# Minibinder variants against a general stress protein domain

The target was the general stress protein FMN-binding split barrel domain-containing protein.

Target sequence: MAGTESISKVTDIINDSHIGMFTTINEEGALVSRPLAVQDVKDDGDMWFFTGEGTSQVAHIAADPRVNVSFGKRTEWVSVAGTAEVVRDRAKIHELWNQAVEAWFPDGPDTPGVVLLRVDSDSAEYWTSPGGTAATVLQWVKSKVTHSRMSVGESGTVEL

Starting binder: GVEEYVQQVREADFSRRAVVSIGRYLRAQGDRERAREFLQIILAEAADNRLISEIAVFALNQLD

The two are predicted to dock like this:
Amino acid sequence: MAGTESISKVTDIINDSHIGMFTTINEEGALVSRPLAVQDVKDDGDMWFFTGEGTSQVAHIAADPRVNVSFGKRTEWVSVAGTAEVVRDRAKIHELWNQAVEAWFPDGPDTPGVVLLRVDSDSAEYWTSPGGTAATVLQWVKSKVTHSRMSVGESGTVEL
Amino acid sequence: GVEEYVQQVREADFSRRAVVSIGRYLRAQGDRERAREFLQIILAEAADNRLISEIAVFALNQLD
């Protein structure tokens, strides 16, 4: 129950915020960030972002896949830690193609150089106001997986 | 400067057509810095508009 609510809360914050600061590790080992728009997150916790083949984040992820994506608005914030990969599968690009992406890329989902980033989320921490409640979701359960062993804490709940 | 272009978008109530046409125009001129500056202002001013802010983010990412 509590773990399911925490995952749902994280997903709601992400989807409501929509634009996240996507952090990668550059060739000098520095953490660098830029805004990217997430495609709506579903139960599997994967995050998908459209981007361009020649962008810095694509090169960074190829060299070191560790990322953080943070989202926030006035009263709610999320930090997601995970790993990213560049996805060039045209079937997936067609699947996620939408009105905003098409407005900038009117030639459609076969436009050369349009790619996806997939973030496999390892953990998320969120904060809400008023009260400043924070919770950690340590691991996302993939689509359709039952809720067995989601989280059990001694002094607190360890969320997936 | 880009102030003229931002003002045109404001007068068009941040329409998708205005943002995209001006963004593409600046990119076609090869003026990467002005295109970036324009889109950054659009993103900041249209933060509550999901469609326009997402378009601005895509366009900025293409200038990276």

All structures, and every judgement of whether binding rose, fell or held steady, were computed rather than measured.

## 1. G23Q, E54H, F58L

Binder Gly23, in helix 2, only grazed target Trp104. In helix 4, Glu54 hydrogen-bonded to target His18 and Gln39 and packed against His18, Ala37 and Ala100, while Phe58 lay against target Phe50 and Val101.

The variant ranked higher and became the baseline. Gln23 and Leu58 both reached Trp104, and His54 kept the packing without the hydrogen bonds. Better coverage of the tryptophan may have helped, though no mutation could be credited individually.

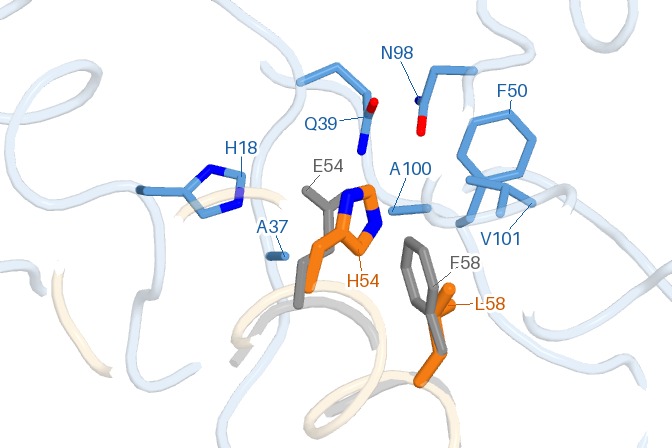
E54H and F58L near target His18, Phe50 and Val101, with old side chains gray, new ones orange and target residues blue. Each close-up shows one of several predicted models, with close polar atoms joined by dashes; some don't hold up in repeat predictions, and the text doesn't count them.

## 2. R27K

Binder Arg27, in helix 2, rested on target Trp104. With lysine there, predicted affinity was lower. Lys27 found no stable contact, suggesting that positive charge alone did not replace arginine's reach and flat guanidinium group in this baseline.

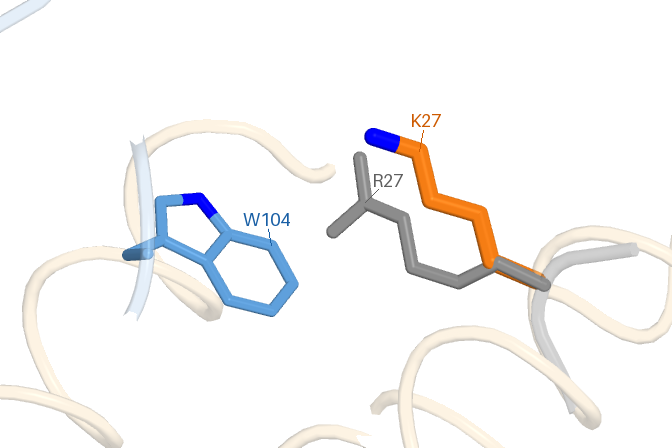
R27K beside target Trp104.

## 3. Q23T, R50Y, N61Y

Binder Gln23 touched target Trp104. In helix 4, Arg50 packed on target His18, hydrogen-bonded to the Asn15 backbone and formed a salt bridge with Asp40. Binder Asn61 met target Leu36 and hydrogen-bonded to Thr51 and Gln57.

This combination ranked far lower. Thr23 still touched Trp104, but Tyr50 lost the salt bridge, and Tyr61 shifted toward target Arg34 and Pro35, giving up the Thr51 bond. Either polar loss could have contributed.

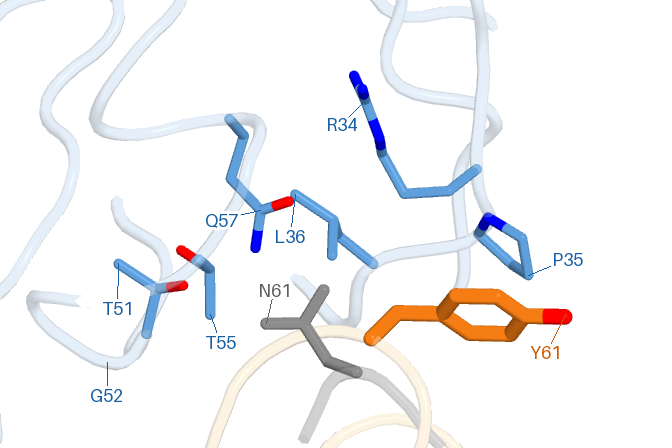
N61Y among target Arg34, Pro35, Thr51 and Gln57.

## 4. Q62L

Near the end of helix 4, binder Gln62 packed against target Trp104 and hydrogen-bonded to it. Leucine raised predicted affinity and was carried into the baseline. Leu62 contacted both Trp104 and target Phe105, so hydrophobic packing on these rings was probably worth more than the hydrogen bond.

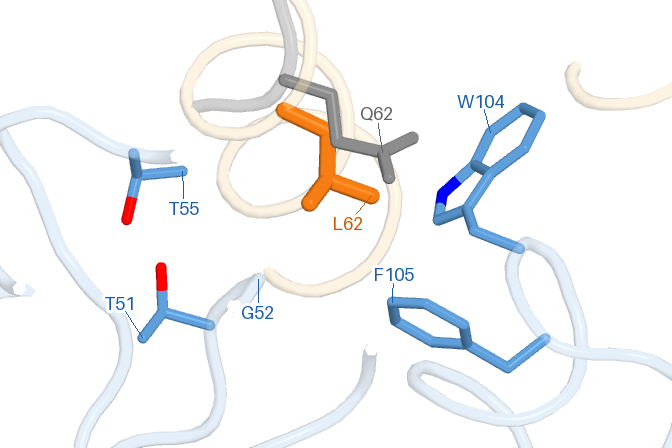
Q62L beside target Trp104 and Phe105.

## 5. Q23L

Binder Gln23 lay against target Trp104. The leucine variant ranked higher and became the baseline. Leu23 touched the same residue, presumably offering its ring a better nonpolar surface. Binder Arg16 also gained a salt bridge with target Glu102, which may have added to the effect.

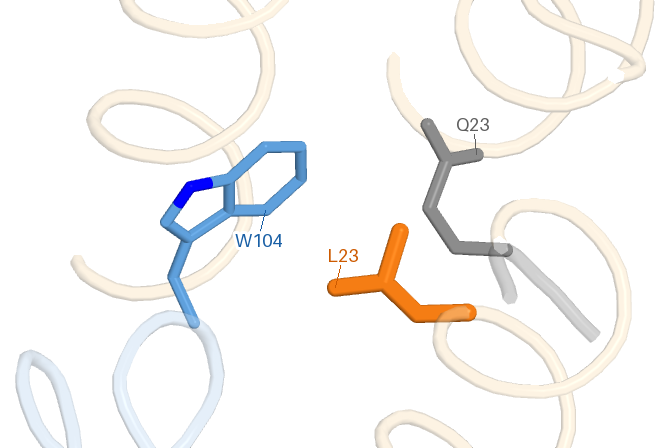
Q23L against target Trp104.

## 6. V57Q

Binder Val57, in helix 4, packed on Ile19, Pro35 and Leu36 in the target's strands. Predicted affinity was much lower with glutamine. The new side chain hydrogen-bonded to the Pro35 backbone but lost Leu36. A polar amide appeared to suit this hydrophobic patch poorly, even with a bonding partner.

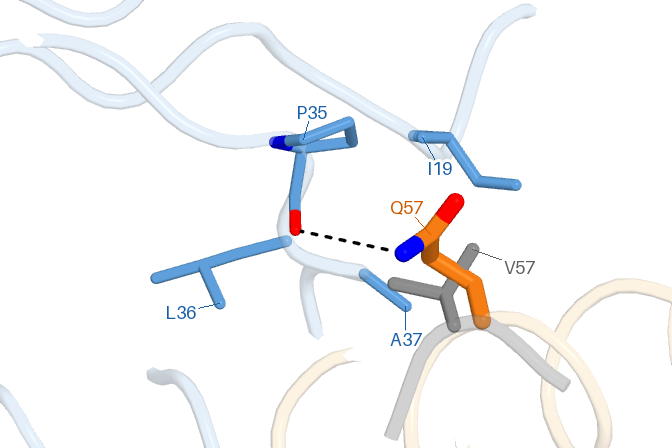
V57Q near target Ile19, Pro35 and Leu36.

## 7. L23Q, L58F, L62Q

These mutations restored earlier binder residues. Leu23 had been touching target Trp104, Leu58 target Phe50 and Val101, and Leu62 target Thr51, Trp104 and Phe105.

The variant fell far below the baseline. Gln23 stayed on Trp104 and Phe58 broadened its contacts, but Gln62 scarcely reached the target. The result agreed with variants 4 and 5, leaving the separate effect of Phe58 unknown.

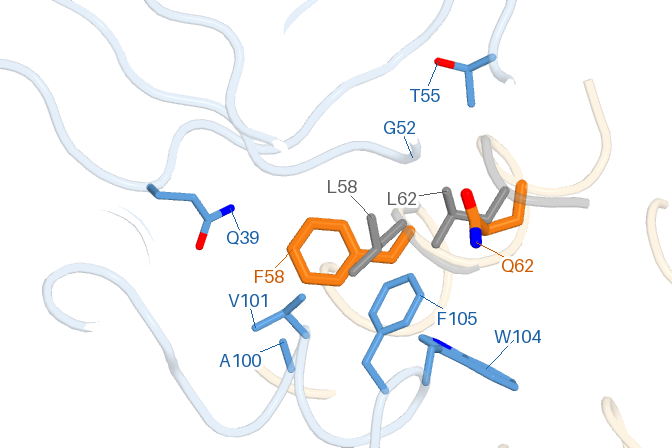
L58F and L62Q near target Val101, Trp104 and Phe105.

## 8. R27K

In the current baseline, binder Arg27 both packed on target Trp104 and hydrogen-bonded to its backbone. Lysine ranked about the same, and arginine was retained. Unlike in variant 2, Lys27 preserved the contacts, so its suitability seemed to depend on the surrounding binder residues.

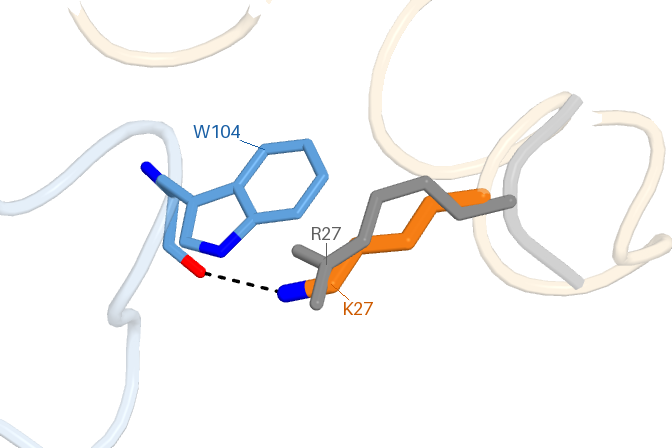
R27K next to target Trp104.

## 9. V20I

Binder Val20, in helix 2, sat against target Ala103. Isoleucine gave lower predicted affinity. It still touched Ala103, but binder Arg16 lost its salt bridge and Arg24 its hydrogen bonds to the target backbone. The extra methylene may have nudged helix 2 out of position.

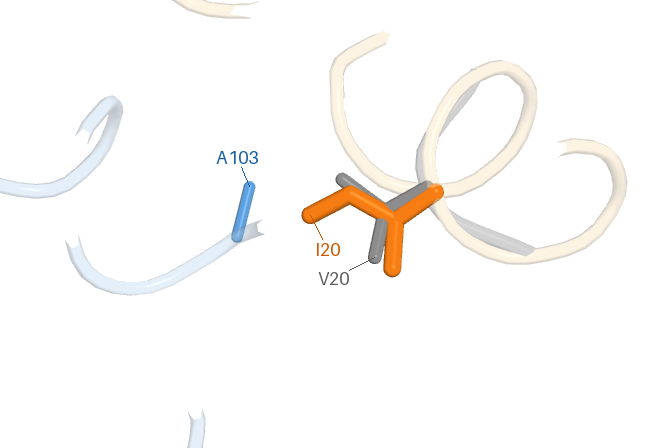
V20I against target Ala103.

## 10. V20S, R50L, L51M

Binder Val20 contacted target Ala103, Arg50 engaged target Asn15, His18 and Asp40, and Leu51, in helix 4, packed on target Gln99 and Ala100.

Together the mutations ranked far lower. Met51 kept the same partners, but Ser20 hardly reached Ala103 and Leu50 retained only His18. Lost packing and lost charge pairing were both plausible causes.

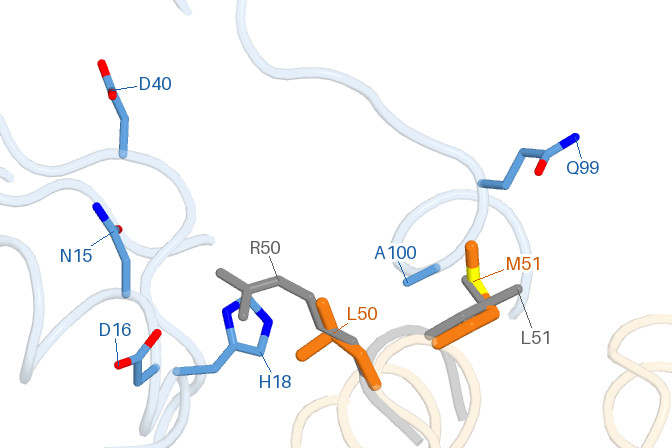
R50L and L51M near target His18, Asp40, Gln99 and Ala100.

## 11. R16Q

Binder Arg16, in helix 2, packed on target Gln99, hydrogen-bonded to its backbone and paired with Glu102. Predicted affinity dropped with glutamine. Gln16 still touched and hydrogen-bonded to Gln99 but could not form the salt bridge, pointing to a role for the positive charge.

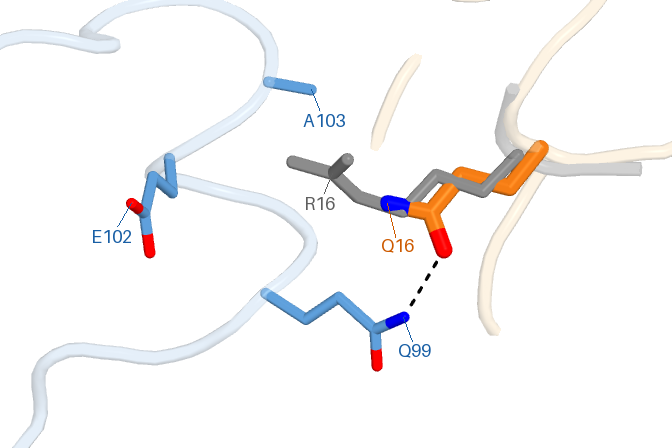
R16Q near target Gln99 and Glu102.

## 12. R16L, L58H, L63Y

Binder Arg16 engaged target Gln99 and Glu102, Leu58 packed on target Phe50 and Val101, and Leu63, at the end of helix 4, touched target Trp104.

The variant ranked much lower, and its placement was too uncertain to assign contacts. Removing a charge while putting polar histidine against hydrophobic residues might explain this, but the mutations could not be separated.

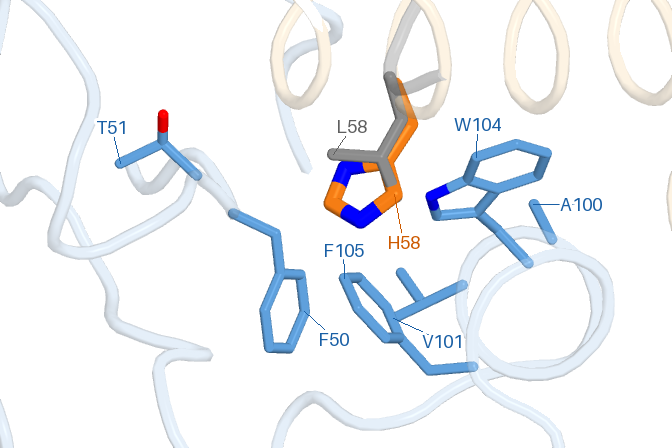
L58H near target Phe50, Val101 and Trp104.

## 13. L51F

Binder Leu51 rested on Gln99 and Ala100 in a target helix. Phenylalanine ranked lower. It kept both contacts, but binder Arg16 lost its hold on target Gln99 and Glu102, perhaps because the larger ring disturbed the fit along that helix.

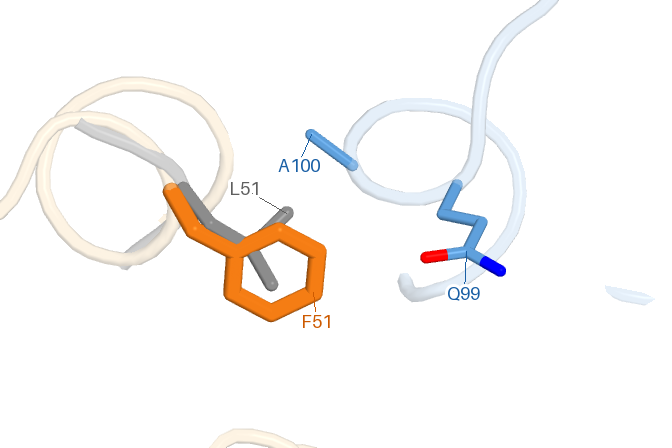
L51F beside target Gln99 and Ala100.

## 14. R24L, N61S, L63Y

Binder Arg24, in helix 2, hydrogen-bonded to the backbone of target Glu102 and Ala103 and packed on Pro106. Binder Asn61 bonded to target Thr51 and Gln57, and Leu63 touched target Trp104.

Predicted affinity was far lower. Tyr63 remained on Trp104, whereas Leu24 and Ser61 made only glancing contact. The hydrogen bonds lost at those positions were a likely cost, though their shares were unknown.

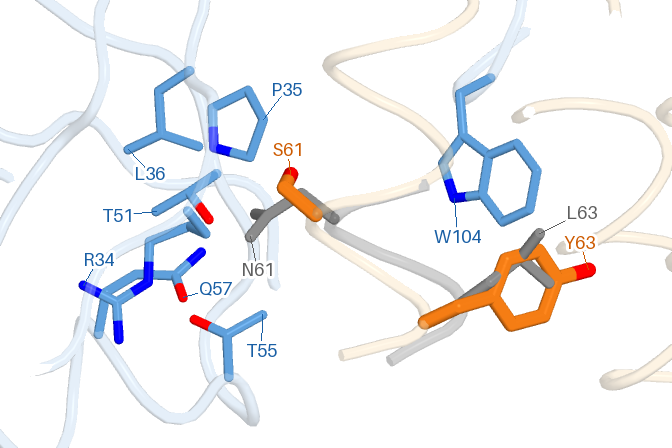
N61S and L63Y near target Thr51, Gln57 and Trp104.

## 15. R24Q, V57I, A59P

Binder Arg24 engaged target Glu102, Ala103 and Pro106, Val57 covered target Ile19, Pro35 and Leu36, and Ala59, in helix 4, touched target Trp104.

This set ranked far below the baseline. Gln24 kept only the Ala103 bond, and Ile57 exchanged Leu36 for target Ala37. Pro59 still met Trp104, but proline lacks a backbone amide hydrogen and may have distorted the helix. No single cause was isolated.

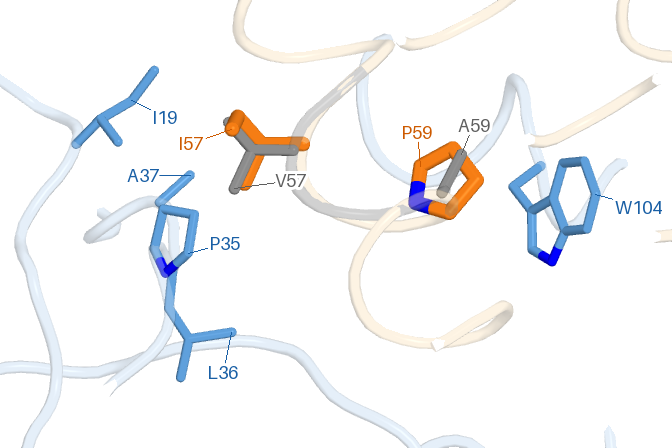
V57I and A59P near target Ile19, Pro35, Leu36 and Trp104.

## 16. N61L

Binder Asn61 packed on target Leu36 and hydrogen-bonded to Thr51 and Gln57. Leucine lowered predicted affinity. It packed on Leu36 and Thr51, but its similarly sized, nonpolar side chain could not supply the hydrogen bonds, which were probably what this site rewarded.

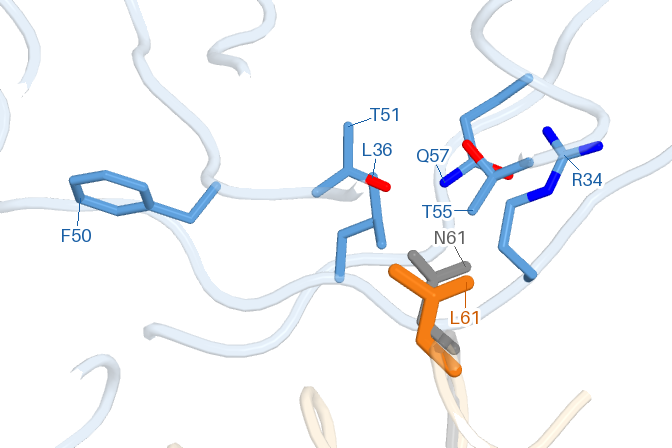
N61L among target Leu36, Thr51 and Gln57.

## 17. R27H, L43F, R50N

Binder Arg27 contacted target Trp104, Leu43 in helix 3 only brushed target Ile19, and Arg50 engaged target Asn15, His18 and Asp40.

The variant ranked far lower, with no reliable binding arrangement. Asparagine could not form the Asp40 salt bridge, but no contacts were available to show which mutation mattered.

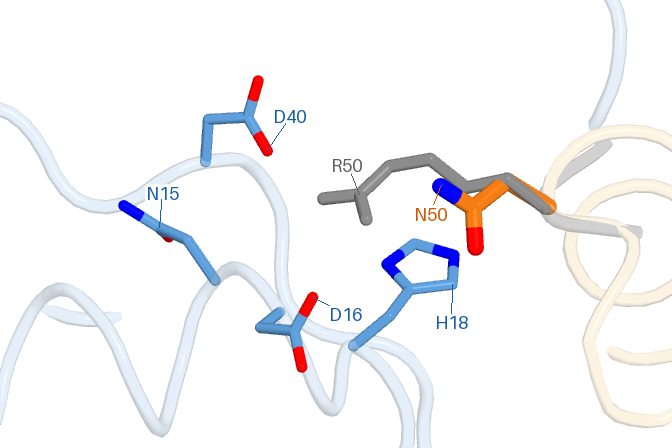
R50N near target Asn15, His18 and Asp40, with the variant overlaid on the baseline's pose.

## 18. L58Y

Binder Leu58 packed on target Phe50 and Val101. With tyrosine, the design ranked lower. Tyr58 added contacts with target Ala37 and Ala100 and a hydrogen bond to Gln39, while binder His54 lost Ala100. Crowding or partial burial of the hydroxyl may have outweighed the additions.

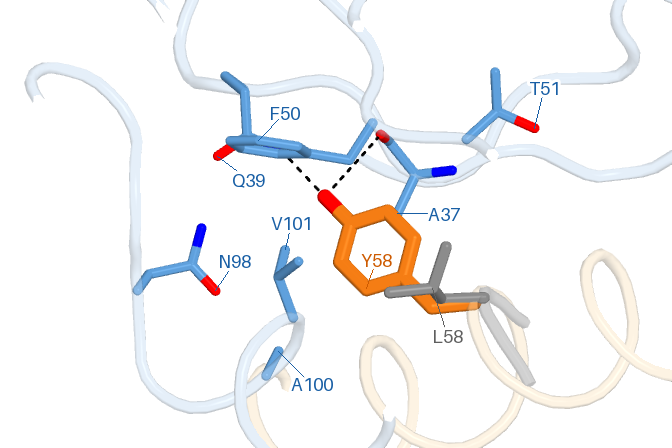
L58Y among target Gln39, Phe50, Ala100 and Val101.

## 19. R27L

Binder Arg27 lay on target Trp104 and hydrogen-bonded to its backbone. Predicted affinity was lower with leucine. Leu27 kept the packing but lost the bond, and binder Arg16 and Arg24 both let go of target Glu102. With variant 8, this suggested a need for a long side chain able to donate a hydrogen bond.

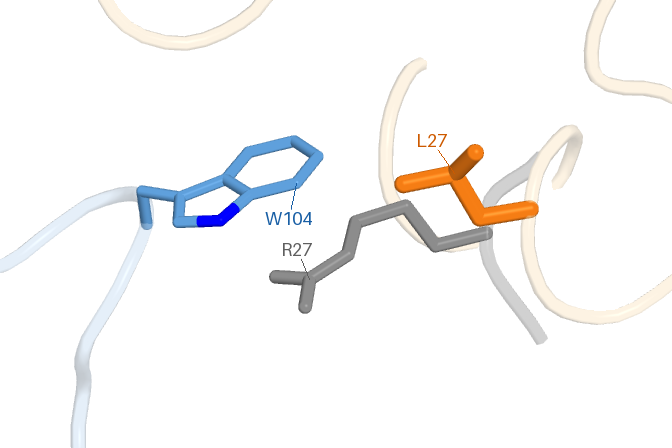
R27L beside target Trp104.

## Final design and the target's preferences

The best design was variant 5, carrying G23L, E54H, F58L and Q62L. It ranked far higher than the starting binder, and its interface was predicted with confidence.

Final binder: GVEEYVQQVREADFSRRAVVSILRYLRAQGDRERAREFLQIILAEAADNRLISHIAVLALNLLD

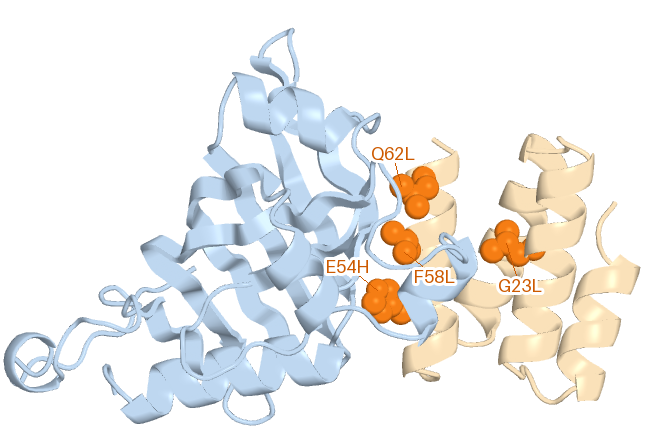
The final complex, with the target pale blue, the binder pale orange and side chains that differ from the start as orange spheres.

Binder helices 2 and 4 carried the interface. The predictions favored nonpolar side chains around target Trp104 and Phe105, most clearly leucine at binder positions 23 and 62. They also favored modestly sized hydrophobic residues elsewhere: Val20 on target Ala103, Leu51 on target Gln99 and Ala100, Val57 on target Ile19, Pro35 and Leu36, and Leu58 on target Phe50 and Val101.

Among polar contacts, they favored binder Arg16 opposite target Glu102, Asn61 bonding to target Thr51 and Gln57, and arginine or, depending on context, lysine at binder position 27. Binder Arg24, His54 and Arg50, the partner of target Asp40, belonged to the best design but were changed only in combinations.

On these predictions, the binder changes to avoid were added bulk at 20, 51 or 58, glutamine at 57, loss of charge at 16, and leucine in place of the hydrogen-bonding residues at 27 or 61.